User: The target is a DUF4160 domain-containing protein from Pseudomonadota, and the binder is a nanobody.

Target sequence: MTTKYRFREKYRIQLREKDHPPPHVHLTGGGMDVMLSLETVEVMMGKAPPLIIKEALAWVSAHQMQLLEDWKRCYP

Starting design: QVQLQESGGGLVQAGGSLRLSCAVSGSTLDDSIFDWYRQAPGKQRELVASLFSESFTKYADSVKGRFTITRDNAKNTVYLQMNSLKPEDTAVYYCHALTDEDYEGGEAADYWGQGTQVTVSS

Modelled complex:
């Protein structure tokens, strides 16, 4: 797995290789694991504080195309 | 208790520049996401710029390349540098903070300044 973004000391947005479709990344840290859809830029599963979710989704939105390309590379 | 106070508004000719300041008390800048909003008469309030960190900012399409949101940790102040101002930028500008009050329980608090008027003349 590859950390794509790290923020507020302990939170990370991570791409996991050989993960299941649909395309997504993981917001982790503080005991959380939240799945964020790369297609819709929304929370798919999990909970996180509103401030953390807001920053994470904004970052995914700003990097959506690159993240989709990276996810596709992890899927033969 | 977080308090936000805007300053730096005024009258400026089109093509000119202004820098708005948002002085923050009751918290450090690292605990919040800061935004600038604006509201022109007869219009809905709109998001202008967001500061997530010093290296991550977002802007409304109408201000990209002209406005810059920054912060100064030593002064506990957030800024909006506005260049190449247009009459369409005329509005009351509000500083907003989403502050982590209890993010373990899924709670955050919104704080608003009282606003500062920016008027851009032709």
């Amino acid at each position: 797995m590859t950390t794509k973004y790290r923020f507020r000391e302990k939170y990370r947005i991570q791409l996991r290789e050989k993960d299941h479709p649909p395309p997504h990344v993981h917001l982790t840290g503080g005991g959380m694991d939240v799945m964020l859809s790369l297609e819709t830029v929304e929370v798919m599963m999990g909970k996180a504080p509103p401030l953390i979710i807001k920053e994470a989704l904004a970052w995914v939105s700003a990097h959506q195309m690159q993240l989709l390309e990276d996810w596709k590379r992890c899927y033969p | 208790q977080v308090q936000l106070q805007e300053s730096g508004g005024g009258l400026v000719q089109a093509g000119g520049s202004l820098r708005l300041s948002c002085a923050v008390s009751g918290s450090t800048l690292d605990d919040s996401i800061f935004d600038w909003y604006r509201q022109a008469p007869g219009k809905q309030r709109e998001l202008v710029a967001s500061l997530f960190s010093e290296s991550f900012t977002k802007y409304a399409d109408s201000v990209k390349g002209r406005f810059t949101i920054t912060r100064d940790n030593a002064k506990n102040t957030v800024y909006l540098q506005m260049n190449s101002l247009k009459p369409e930028d005329t509005a009351v500008y509000y500083c907003h903070a989403l502050t982590d009050e209890d993010y373990e329980g899924g709670e955050a608090a919104d704080y608003w300044g009282q606003g500062t008027q920016v008027t851009v003349s032709s």

How does this design sit on the target?

Expert: It lies mainly against a helix. Binder I33 in CDR1 rests on target L51, K54 and E55, while binder D35 forms a salt bridge with K54. In CDR2, F52 covers target K54, E55 and A58, and F56 covers E55, A58 and W59. In CDR3, L98 meets target L51 and A108 meets P50. Binder D30, S32 and F52 make backbone hydrogen bonds with R8, in a target loop.

Numbering is sequential along each chain and follows no antibody scheme. All structures and binding changes here are computed, not measured.

User: In the first trial, does F52P/G106F outperform the starting design at binding?

Expert: No, it is predicted to underperform by a wide margin. No reliable bound arrangement emerges. Proline removes the ring lying on target K54, E55 and A58 and constrains a backbone that bonds with R8, which could be costly, but this trial alone cannot separate the two substitutions.

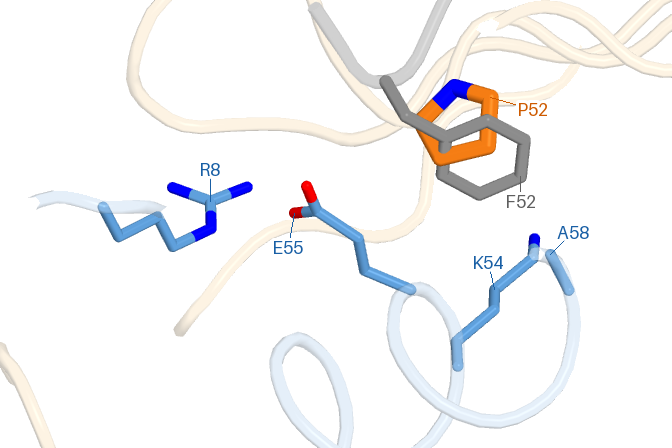
F52P beside target R8, K54, E55 and A58, with the old side chain gray, the new one orange and target residues blue. Throughout, dashed lines are the polar contacts of just the one model drawn; the text follows the consensus of the predictions, so the two can differ.

User: Any binding penalty from G106F alone?

Expert: None; it's a large predicted bonus. Glycine only grazes target P49 and P50, whereas phenylalanine settles against M32, K47, A48 and P49, probably burying a largely nonpolar loop surface. This also points to F52P as the previous trial's problem. G106F is carried forward.

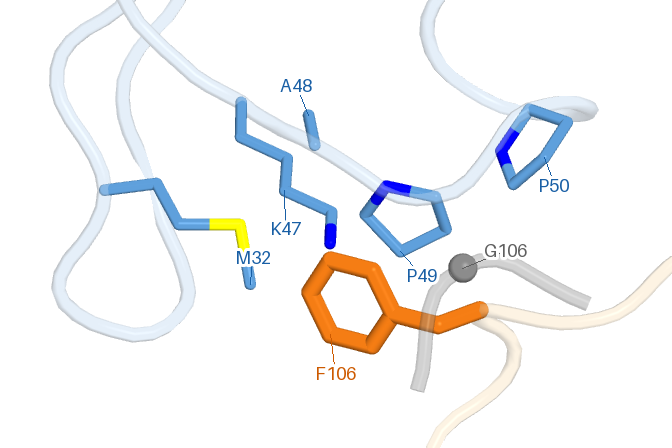
G106F with target M32, K47, A48, P49 and P50.

User: What consequence does D35G/F56T have for binding?

Expert: Predicted binding becomes much weaker, with no dependable placement of the binder. The pair removes both the charge that pairs with target K54 and the ring covering E55, A58 and W59. Either loss could be responsible.

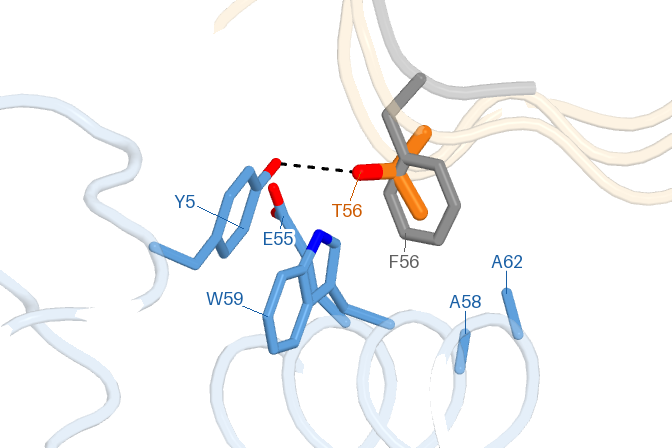
F56T with target Y5, E55, A58, W59 and A62.

User: Would the binder bind better or worse after D30N?

Expert: Neither, it is expected to be similar. Asparagine keeps the backbone hydrogen bond with target R8, which presumably needs no side-chain charge. D30 stays.

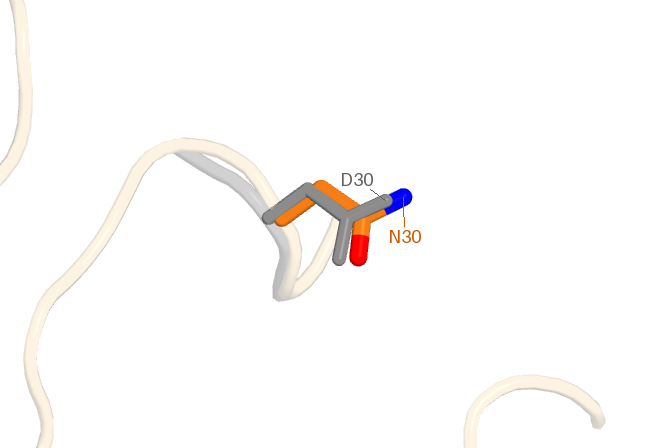
D30N, with no target residue close enough to draw.

User: What's S53R likely to do to binding?

Expert: Diminish it sharply, the prediction says. Serine only brushes target Y5, while arginine brings a positive charge near target R8, so repulsion is a plausible cause. Binder I33 also loses its contact with target E55, although binder L98 gains one with L51.

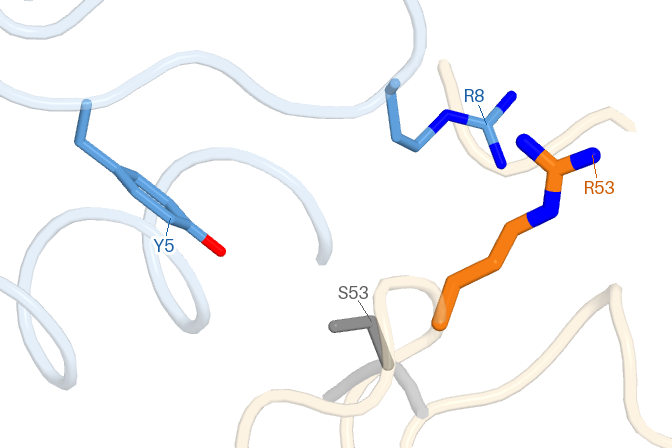
S53R with target Y5 and R8.

User: Does L98I outperform the best design so far?

Expert: No, it falls far short in predicted binding. In the G106F design, L98 leans on target K54, and isoleucine does too, while binder F56 trades target E55 for A62. Branching nearer the backbone may fit poorly, but these contacts don't explain so large a drop.

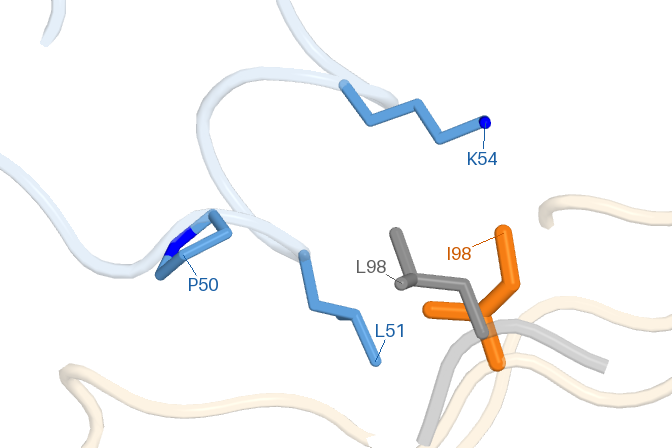
L98I with target P50, L51 and K54.

User: Any binding penalty from L98F/A108S?

Expert: None; the prediction is a gain. F98 spreads over target P50, L51 and K54, where leucine meets only K54, and S108 keeps alanine's contact with P50. Binder D31 gains a salt bridge with target R8, and binder D100 a hydrogen bond to the backbone of L51. In exchange, binder D30, I33 and D35 lose their links to R8, E55 and K54, respectively.

The broader ring may drive the gain, but neither substitution is tested alone. Both join G106F in the best design so far.

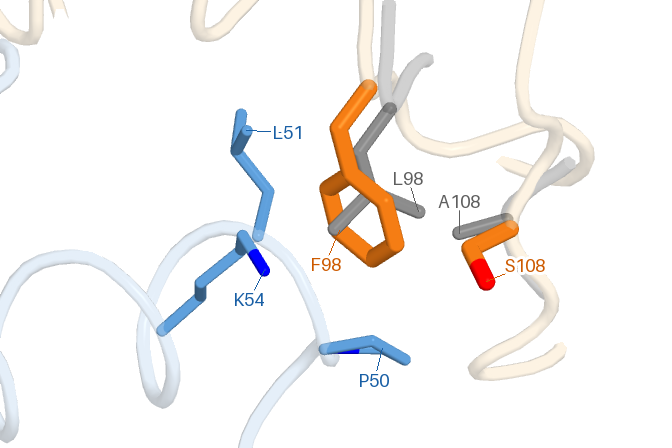
L98F/A108S with target P50, L51 and K54.

User: What does T99W mean for binding?

Expert: Modelled binding becomes much weaker. Threonine skims target L51, and tryptophan finds no lasting contact. Binder D31 loses its salt bridge with target R8 and binder F56 loses E55, despite new hydrogen bonds from binder D30 to R8 and S53 to Y5 and E55. The bulky ring may shift how the binder sits.

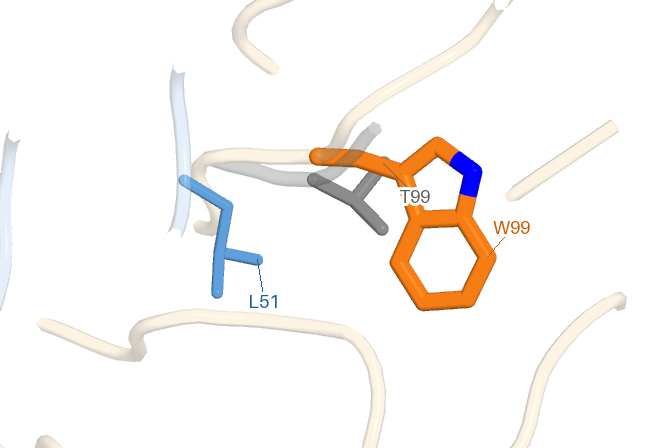
T99W with target L51.

User: Would binding be better or worse after Y103V?

Expert: Better, according to the prediction. Tyrosine has no stable partner on the target, whereas valine rests against P49. A compact nonpolar side chain seems to suit that proline ring. Y103V is carried forward too.

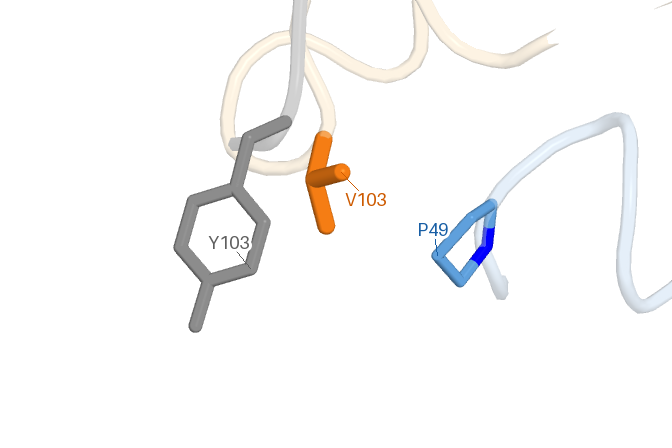
Y103V with target P49.

User: What's V103I likely to do?

Expert: Likely nothing, as computed binding is about level. Isoleucine makes only glancing contact with target P49, so its extra carbon appears to add nothing. V103 stays.

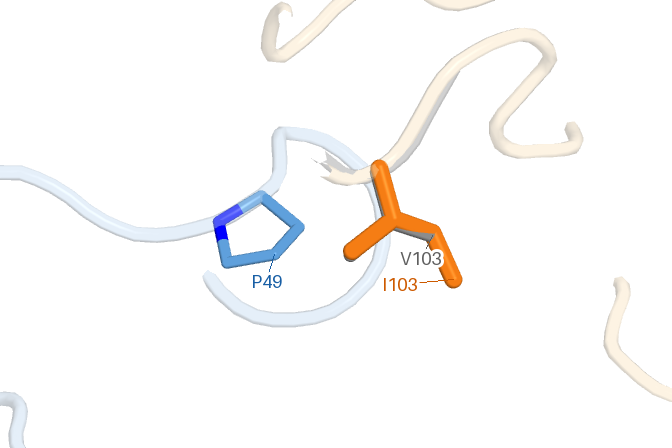
V103I with target P49.

User: Does F106P outperform the best design so far?

Expert: No, it is predicted to underperform. F106 now spans target M32, K47, A48, P49 and P50, and proline holds none of them steadily. Like the earlier comparison with glycine, this suggests the patch rewards a large side chain that can reach across it.

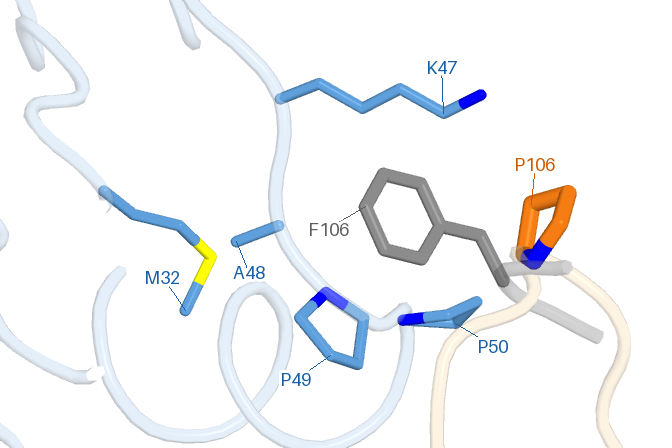
F106P with target M32, K47, A48, P49 and P50.

User: Any penalty from D30N on the current design?

Expert: None is predicted, and no bonus either. D30 now only grazes target R8, and asparagine makes no persistent contact, so there seems little to lose. The substitution is not kept.

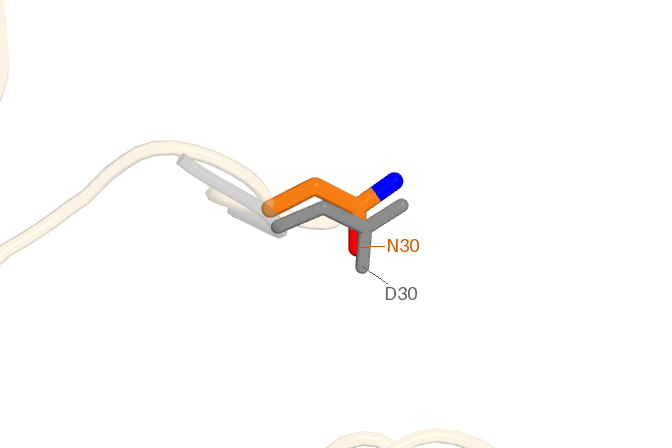
D30N, with no target residue near enough to show.

User: What consequence does I33V/F56N have?

Expert: Binding is expected to become far weaker, and no convincing complex emerges. Valine shortens the side chain lying on target L51 and K54, while asparagine replaces the ring on E55, A58 and W59 with a small polar group. Lost nonpolar contact is a reasonable guess, though each substitution's share is unknown.

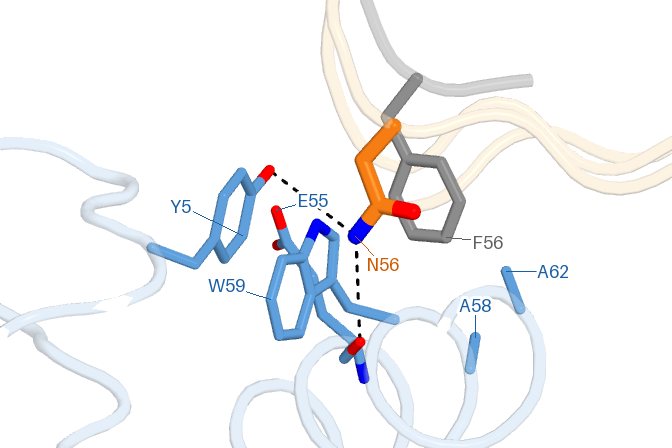
F56N with target Y5, E55, A58, W59 and A62.

User: Would the binder do better or worse with L29I/D30N?

Expert: Worse, going by the prediction. Neither side chain at binder position 29 holds onto the target. N30 makes a backbone hydrogen bond with target R8, but binder D31 loses its salt bridge there. Since D30N alone is neutral, L29I or the combination is implicated, perhaps through a change in CDR1's shape.

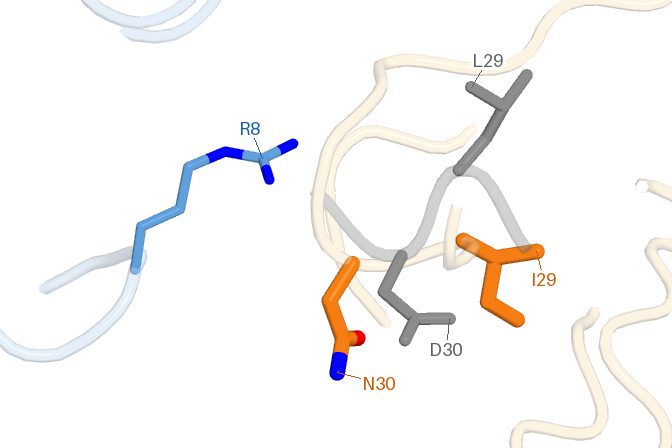
L29I/D30N with target R8.

User: What's D100S likely to do to binding?

Expert: Likely nothing; the prediction hardly moves. Aspartate lies against target L51 and hydrogen-bonds to its backbone, while serine just brushes it. Binder D31 also loses its salt bridge, and F106 loses target K47 and P50. The contacts don't explain why these losses are tolerated. D100 stays.

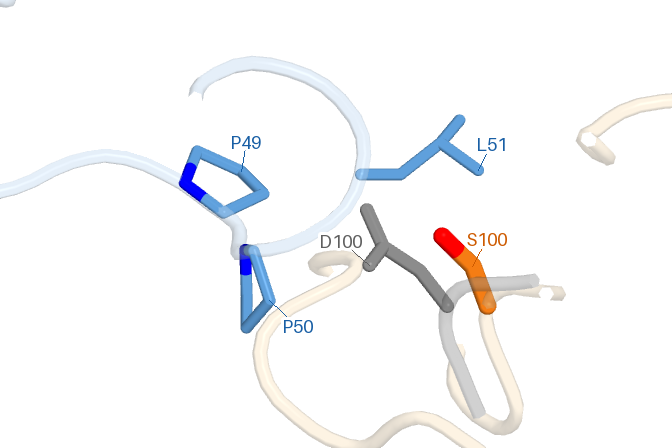
D100S with target P49, P50 and L51.

User: Does F52H/F56L outperform the best design so far?

Expert: No, it is predicted to underperform badly, with no trustworthy bound structure. F52 covers target E55 and A58, and F56 covers those and W59. Histidine is more polar and leucine lacks a flat ring, so either might match this helix face less well.

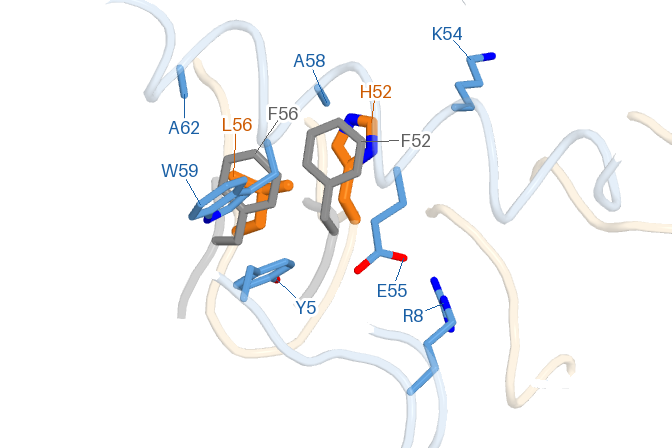
F52H/F56L with target Y5, R8, K54, E55, A58, W59 and A62.

User: Which design comes out best overall?

Expert: The one carrying L98F/Y103V/G106F/A108S, all in CDR3. It is predicted to bind far better than the starting design, and its interface is modelled with confidence.

Final design: QVQLQESGGGLVQAGGSLRLSCAVSGSTLDDSIFDWYRQAPGKQRELVASLFSESFTKYADSVKGRFTITRDNAKNTVYLQMNSLKPEDTAVYYCHAFTDEDVEGFESADYWGQGTQVTVSS

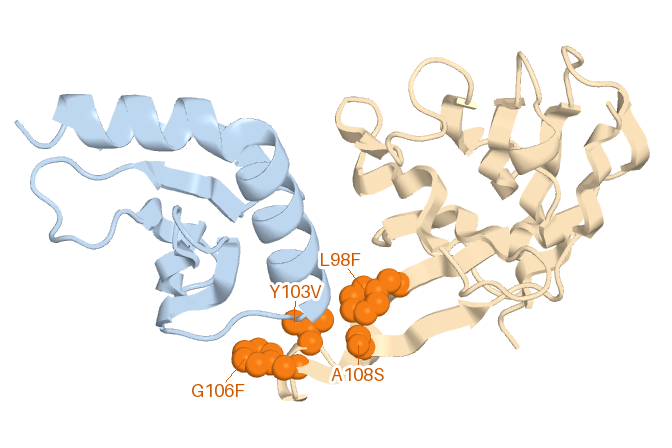
The whole final complex, with the target pale blue, the binder pale orange and side chains that differ from the start as orange spheres.

User: What does this target want from a binder?

Expert: The predictions favor nonpolar coverage of its helix and the adjoining loop. The clearest case is a large aromatic side chain at binder position 106, across target M32 and K47 through P50. They also favor valine or isoleucine at 103, beside target P49, and phenylalanine at 98, tested together with S108, over target P50, L51 and K54.

Along the helix, they favor keeping binder I33, F52 and F56, although those are only changed in paired substitutions. Near target R8, binder S32 and F52 supply backbone hydrogen bonds and D31 a salt bridge that appears dispensable. Binder position 30 tolerates asparagine, and 100 tolerates serine.

In the binder, the predictions argue against arginine at 53 near target R8, proline at 52 or 106, isoleucine at 98 and possibly 29, tryptophan at 99, and combinations that strip the phenylalanines from 52 or 56.